# Tuning a minibinder against an Alistipes NUMOD4 domain-containing protein

Target sequence: MKEHNTTEQWKDIQGYEGLYQVSNMGKIRSLRSGIRLINPNNRTHVCLYDQWGKPSYRKVCRIVAETFLPRKRKCNYIYHINQIPCDNRAENLRWATLRECHRTDRERYRRSVRQLKDKSVLRDYVIAVPALRGVRTRVQSQSARMFRNIATAASDTGIPEASIYLCCAGKKPTAGGYKWYPIRKIPREVKVHLSDQIRTWLHDIEFSRLEEINRIRRKNSRWAL

Starting binder sequence: MTPEERREYLIFGIIREIQFKREEAEREGQPGIELDAEDVRDGVPPEVDEDEADDLLEEAFRRAPSITFREALDRYVDLLLRM

Structure prediction before any mutation:
Amino acid sequence: MKEHNTTEQWKDIQGYEGLYQVSNMGKIRSLRSGIRLINPNNRTHVCLYDQWGKPSYRKVCRIVAETFLPRKRKCNYIYHINQIPCDNRAENLRWATLRECHRTDRERYRRSVRQLKDKSVLRDYVIAVPALRGVRTRVQSQSARMFRNIATAASDTGIPEASIYLCCAGKKPTAGGYKWYPIRKIPREVKVHLSDQIRTWLHDIEFSRLEEINRIRRKNSRWAL
Amino acid sequence: MTPEERREYLIFGIIREIQFKREEAEREGQPGIELDAEDVRDGVPPEVDEDEADDLLEEAFRRAPSITFREALDRYVDLLLRM
């Protein structure tokens, strides 16, 4: 049996009546200054201006699903049947739970998550704190340094990688005049002494990781072509 | 870390990603960008099961509009330091 094609149907977009319409083929047109098609084929969002001129970047798939598909209880996410994010024809969309969306792209999702799970801020970073002989604090916060991993620390300092590793494992007290800790295993008294510095480092690490995650998400959200 | 603190840590981890993306989009000339759970799902650690992840995402999206990226990051770092 052939799928019904599609007489293209146009309906007003809720909240934008008289301003914009959406078709069951995933197209959006403006009525603001004559009829003009406004969404490009490979975009997931469209900019709509309300009656006061305020812009809003709306997801095309949600506009189509809300306009053409009956809503199911507890189904708040939109599933692309062919898994192509820019194919927003109503016949390719379905209301779904998050779990259902996750299952249909499970292999891609697991690969992305596996690539990202080793970027935990607590895994590879090490700090070097100058060893102060006989002082209760035993550390000097202004001279403390952080490194991405042991290999980077060794390269930057000239201290043997094995020596830094043994310090981080608790089997050597110092290397190159520093006490060395994995960022995830910093003793409490060192955390208290260095709290402002560690906070700054963690902010920088997390900001950089968020930028990388966004870059990977944008690359993975591009169309299959 | 208590179960309540772990939950807040996870929620603020998600909120910081939501608000990072919203504020980044605003700076790039796209204010009011619509986001949903799929856009930030990767901010949930892989050891969190799917039902817990859905619950955390729902709450994070409910709370996010009242919390700036900087506030969310500060809270997240505070909770991380307790670990």

The site on this NUMOD4 domain-containing protein has two main parts. A helical stretch of the target, including Arg199, Leu202, His203, Phe207 and Leu210, faces the binder's first and fourth helices. A target strand bearing Tyr57, Arg58 and Lys59 meets a binder loop, while the binder's middle helices reach the target's Tyr77, Leu98 and Arg99.

All structures and binding outcomes here come from computation, not experiment. Each trial makes its substitutions in the best binder design so far and is compared with that design.

## The helical face and the middle helices

Trial 1, Glu24Lys, leaves predicted binding about the same, and is not kept. In the first helix, Glu24 hydrogen-bonds to the target's Asn214 and forms a salt bridge with its Arg218. Lysine instead puts a like charge beside that arginine, so this pairing appears dispensable here.

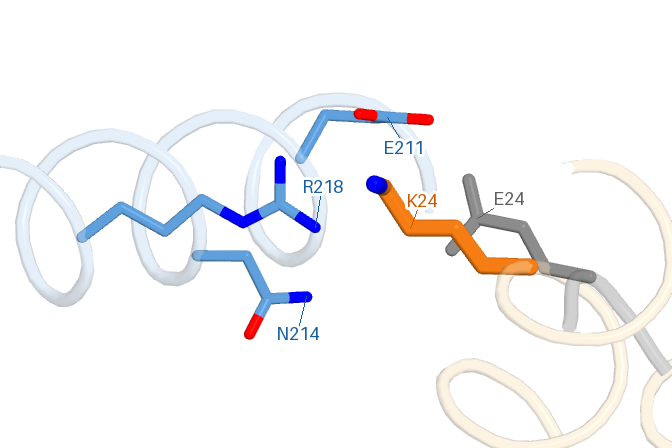
Glu24Lys near the target's Glu211, Asn214 and Arg218, with the old side chain gray, the new one orange and target residues blue. The close-ups each come from a single predicted structure, whose polar contacts are dashed; the description keeps to bonds found in a majority of the models.

In trial 2, Val77Ala brings a predicted loss and is dropped. Valine, in the fourth helix, rests against the target's Arg199, Leu202 and His203. With alanine, no reliable binding arrangement emerges, probably because a lone methyl group cannot fill that space.

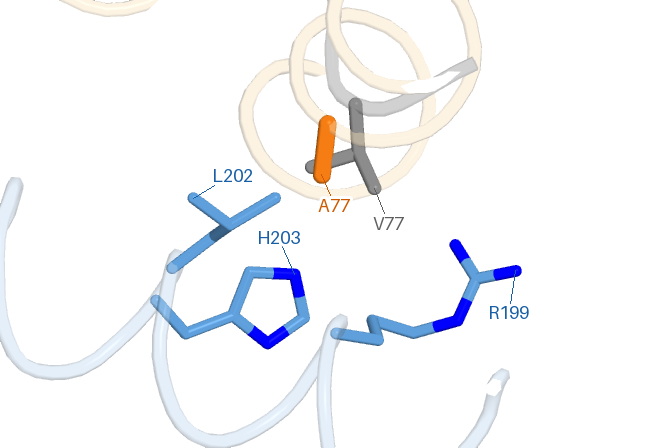
Val77Ala beside the target's Arg199, Leu202 and His203.

Arg41Tyr, in trial 3, makes no appreciable predicted difference and is set aside. This second-helix arginine only grazes the target's Leu98 and His102, whereas tyrosine lies against both and Arg110. The binder's Asp54 meanwhile leaves target Leu98. More contact at one position need not improve a design.

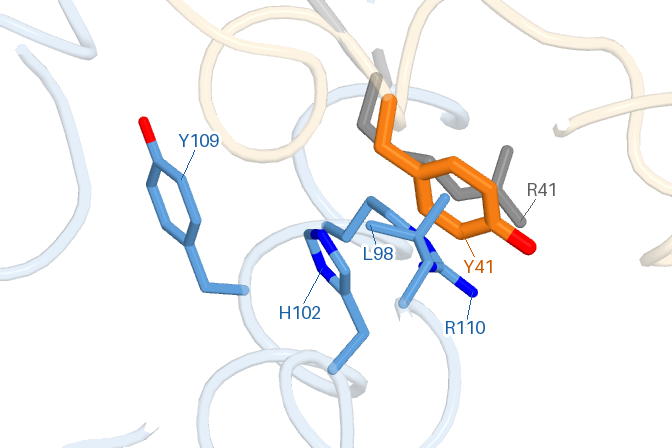
Arg41Tyr among the target's Leu98, His102, Tyr109 and Arg110.

Trial 4 combines Glu28His/Leu81Phe for a predicted gain, and both are carried forward. Position 28 has no lasting target contact with either residue. Near the end of the fourth helix, Leu81 touches the target's Ile198 and Leu202; phenylalanine keeps these, along with a backbone hydrogen bond to Lys191, and also packs against Lys191, Ser195 and Arg199. Broader coverage is a plausible explanation, though neither substitution is tested alone.

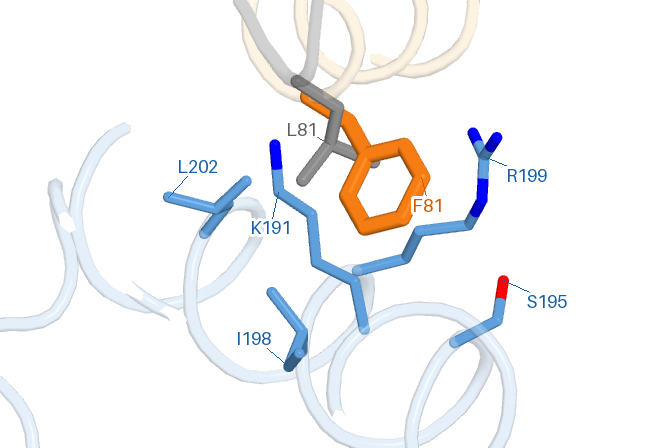
Leu81Phe with the target's Lys191, Ser195, Ile198, Arg199 and Leu202.

With Glu17Lys/Asp39Tyr/Glu50Pro, trial 5 shows a large predicted loss and is discarded. Beforehand, Glu17 and Asp39 form salt bridges with the target's Lys117 and Lys59 respectively, and Glu50 brushes its Arg99. The variant has no dependable placement. Removing acids that face basic residues could be responsible, as could proline straining the third helix.

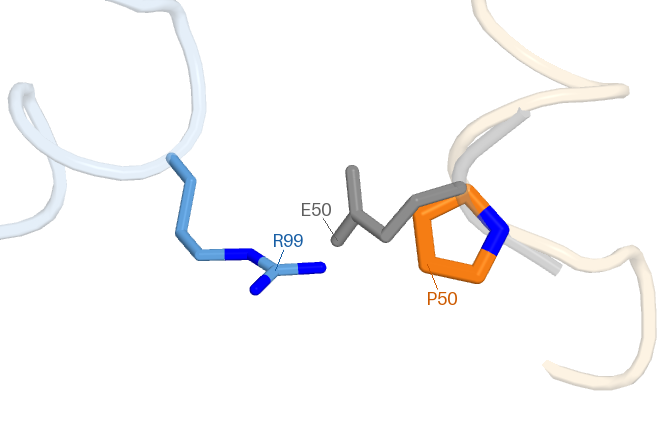
Glu50Pro near the target's Arg99, with the variant laid onto the earlier design's pose.

Trial 6, Arg41Gln, yields a predicted gain and becomes the best design so far. Arginine at this stage leans on the target's Leu98, while glutamine hardly reaches its Arg106. The contacts do not explain the gain. Shedding positive charge near a basic surface may help, but tyrosine also does that without benefit.

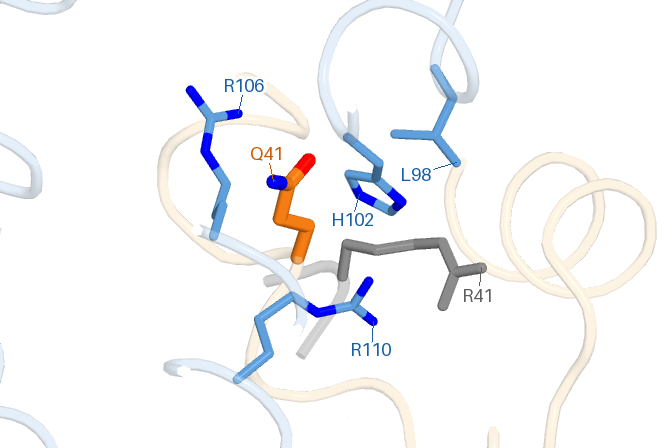
Arg41Gln near the target's Leu98, His102, Arg106 and Arg110.

## The fourth helix and its neighbors

Leu73His/Leu80Tyr produces a large predicted loss in trial 7, and neither is kept. Leu73 sits against the target's His203, and Leu80 skims its Leu122, Leu202 and Glu206. No convincing complex is found for the variant. A polar histidine may suit the packing at 73 poorly, but its effect cannot be separated from the tyrosine's.

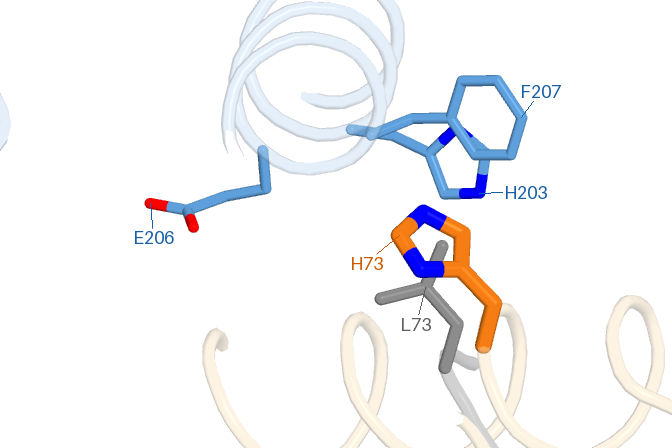
Leu73His beside the target's His203, Glu206 and Phe207.

Predicted binding holds roughly level in trial 8, Phe20Tyr, so phenylalanine stays. Its ring, in the first helix, covers the target's Phe207, Leu210, Glu211 and Asn214. Tyrosine retains only the polar pair, while the binder's Gln41 picks up target His102. The added hydroxyl seems tolerated without being useful.

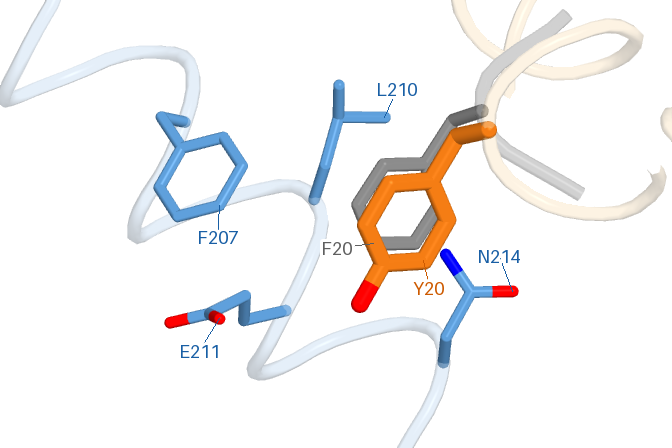
Phe20Tyr facing the target's Phe207, Leu210, Glu211 and Asn214.

Trial 9, Ala53Leu/Leu80Phe, gives a predicted loss and is left behind. Both larger residues firm up glancing contacts: Leu53, in the third helix, with the target's Leu98, and Phe80 with its Leu122 and Leu202. The binder's Phe81, however, loses target Ser195. Crowding is possible, but the contacts offer no clear cause.

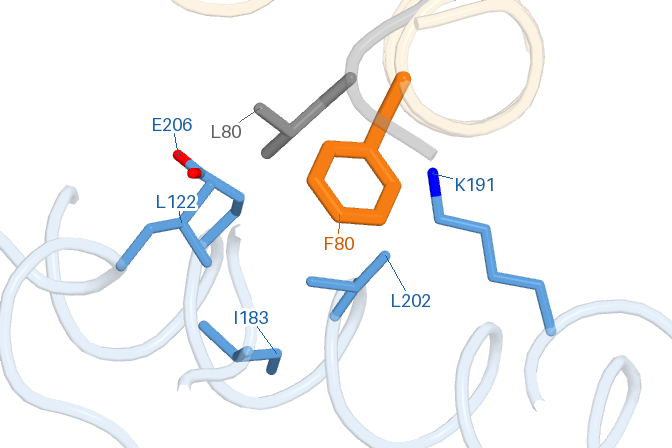
Leu80Phe among the target's Leu122, Ile183, Lys191, Leu202 and Glu206.

A predicted gain follows Glu17Met/Ala37His/Val77Ile in trial 10, and all three are retained. Methionine lies on the target's Leu210 as glutamate did, offering a better hydrophobic match. His37 keeps alanine's contact with target Tyr77 and adds Asn76. Ile77 meets the same target Arg199, Leu202 and His203 as valine, perhaps more snugly, which would fit the loss with alanine. No single substitution can be credited.

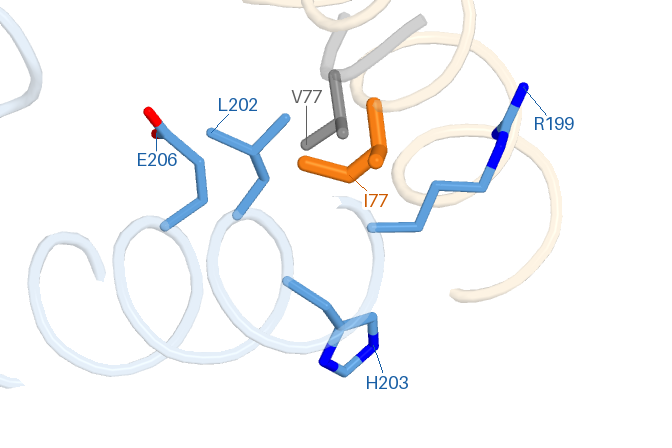
Val77Ile against the target's Arg199, Leu202, His203 and Glu206.

## Around the second helix

Trial 11 introduces His37Pro/Gln41His/Asp42Gly, a large predicted loss that is not adopted. Pro37 keeps the target's Tyr77 but loses Asn76. His41 settles against target His102 and Tyr109, where glutamine made only faint contacts, and Gly42 gives up a salt bridge to target Arg217. Proline and glycine both tend to weaken helices, which may outweigh the new packing.

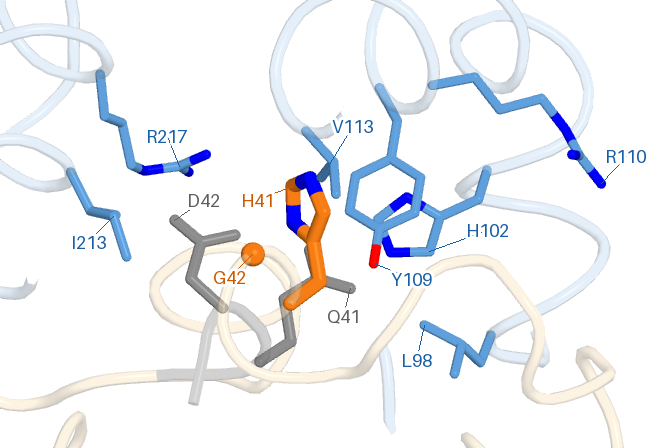
Gln41His and Asp42Gly, with target residues including His102, Tyr109, Arg110 and Arg217.

For Glu24Met/Glu38Phe, trial 12 predicts a loss, and the glutamates remain. Position 24 is scarcely engaged before or after. Glu38 forms a salt bridge with the target's Lys59 and touches its Tyr77; phenylalanine trades the bridge for packing on Arg108 and Trp223. Since position 24 tolerated lysine earlier, the missing acid at 38 is the likelier cause, though unproven.

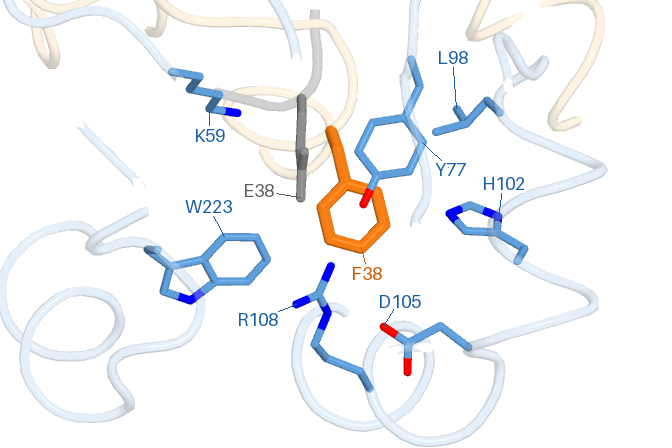
Glu38Phe, with target residues including Lys59, Tyr77, Arg108 and Trp223.

## The fourth helix and the binder's tail

In trial 13, Leu73Phe/Met83Leu delivers a large predicted gain, and both join the best design so far. Where Leu73 meets only the target's His203, phenylalanine spans Leu202, His203 and Glu206. At the tail, Leu83 nestles against target Lys191 and Ile198, whereas methionine merely brushed Lys191. The binder also shifts, forming salt bridges from its Glu24 to target Arg217 and from its Arg27 to target Glu211. Fuller packing and reseating may both contribute.

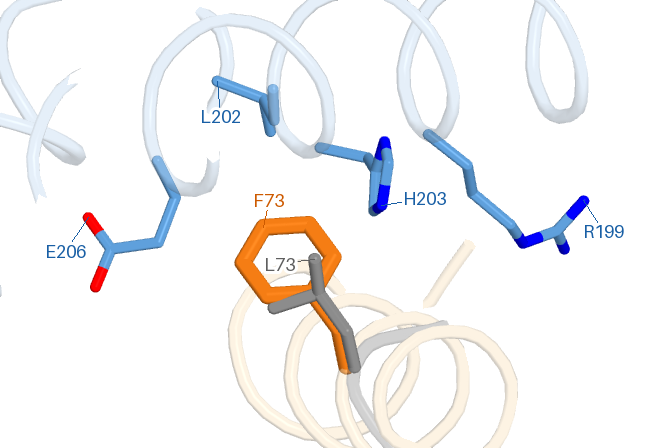
Leu73Phe near the target's Arg199, Leu202, His203 and Glu206, with the old binder laid onto the new pose.

Phe69Gln/Leu80Trp, trial 14, results in a predicted loss and is dropped. Phe69 covers the target's His203, Phe207 and Leu210, while glutamine holds no steady contact. Trp80 exchanges leucine's contact with target Lys119 for Leu122, Ile183 and Leu202, and the binder moves. Uncovering the hydrophobic patch at 69 plausibly costs more than any benefit from tryptophan.

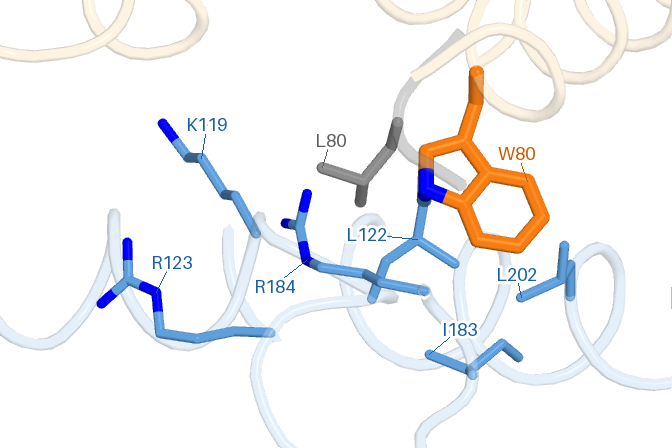
Leu80Trp among the target's Lys119, Leu122, Arg123, Ile183, Arg184 and Leu202.

## The edges of the interface

Trial 15 pairs Gly43Thr/Asp51Tyr, with a predicted loss, so neither stays. Thr43 gains a backbone hydrogen bond to the target's Gln115, which glycine only approached. In the third helix, Tyr51 replaces aspartate's salt bridge to target Arg99 with a hydrogen bond. Weaker charge complementarity may explain this, although contacts around the second helix are also lost.

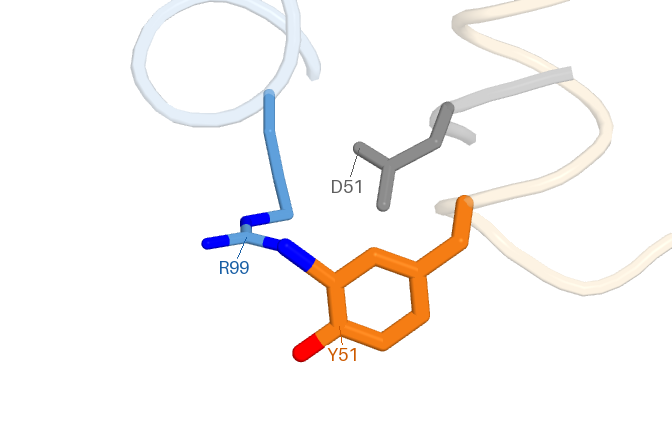
Asp51Tyr beside the target's Arg99.

Leu80Glu leaves the prediction essentially unchanged in trial 16, and leucine is retained. Packing on the target's Lys119 gives way to salt bridges with its Arg123 and Arg184. These may only repay the lost packing and the cost of stripping water from the charges.

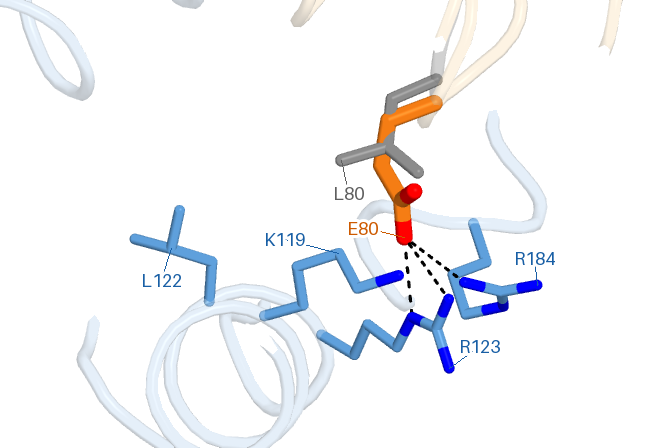
Leu80Glu near the target's Lys119, Leu122, Arg123 and Arg184.

Trial 17, His28Glu/Gly29Tyr, incurs a large predicted loss and is discarded. His28 now rests on the target's Arg218, which glutamate hardly reaches despite its opposite charge. Gly29 makes a backbone hydrogen bond to target Tyr57, while tyrosine finds no stable partner. Glycine may permit a loop shape that larger residues resist, but the two effects are not separated.

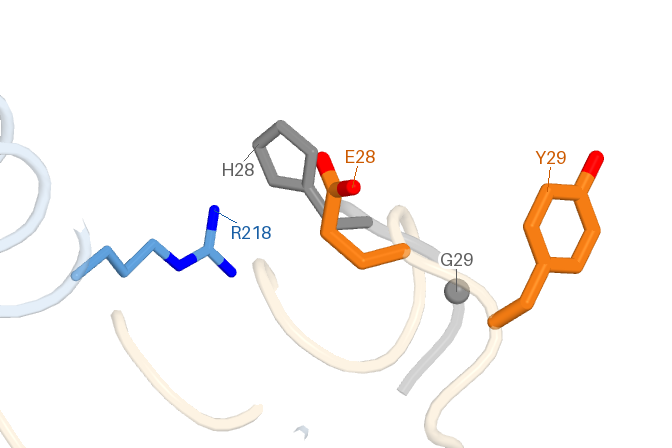
His28Glu and Gly29Tyr, shown with the target's Arg218.

## What the target asks of a binder

The best design overall is that of trial 13, carrying Glu17Met/Glu28His/Ala37His/Arg41Gln/Leu73Phe/Val77Ile/Leu81Phe/Met83Leu. It shows a large predicted gain over the start, with a confidently modelled interface.

Final binder sequence: MTPEERREYLIFGIIRMIQFKREEAERHGQPGIELDHEDVQDGVPPEVDEDEADDLLEEAFRRAPSITFREAFDRYIDLLFRL

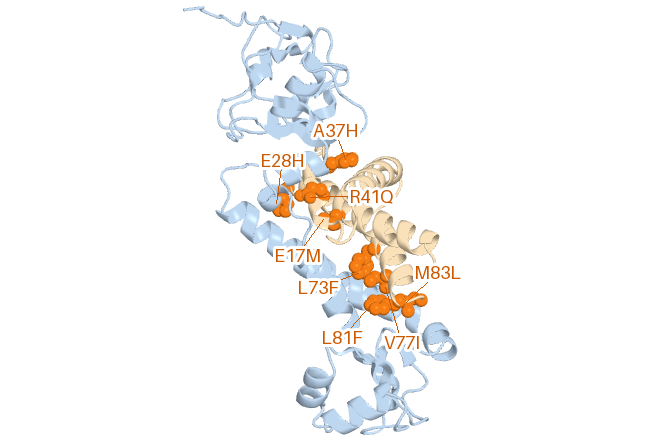
The whole final complex, with the target pale blue, the binder pale orange and side chains that differ from the start as orange spheres.

The predictions favor hydrophobic coverage of the target's helical face around Leu202, His203, Phe207 and Leu210. On the binder, that means aromatic rings at 20, 69, 73 and 81, a branched aliphatic residue at 77, and leucine at 83.

Elsewhere, they favor acids facing the target's basic residues: binder positions 34, 36, 38 and 39 toward target Arg58, Lys59, Arg62 and Arg108, and 49 to 51 toward target Arg99. Glycine at 29, histidine at 37 and glutamine at 41 complete the preferred pattern, while 24 and 80 can accept a change of charge.

The predictions argue against shrinking position 77. With less certainty, because these substitutions come in groups, they also disfavor polar residues at 69 or 73, aromatics at 29 or 80 or in place of those acids, and new prolines or glycines in the middle helices.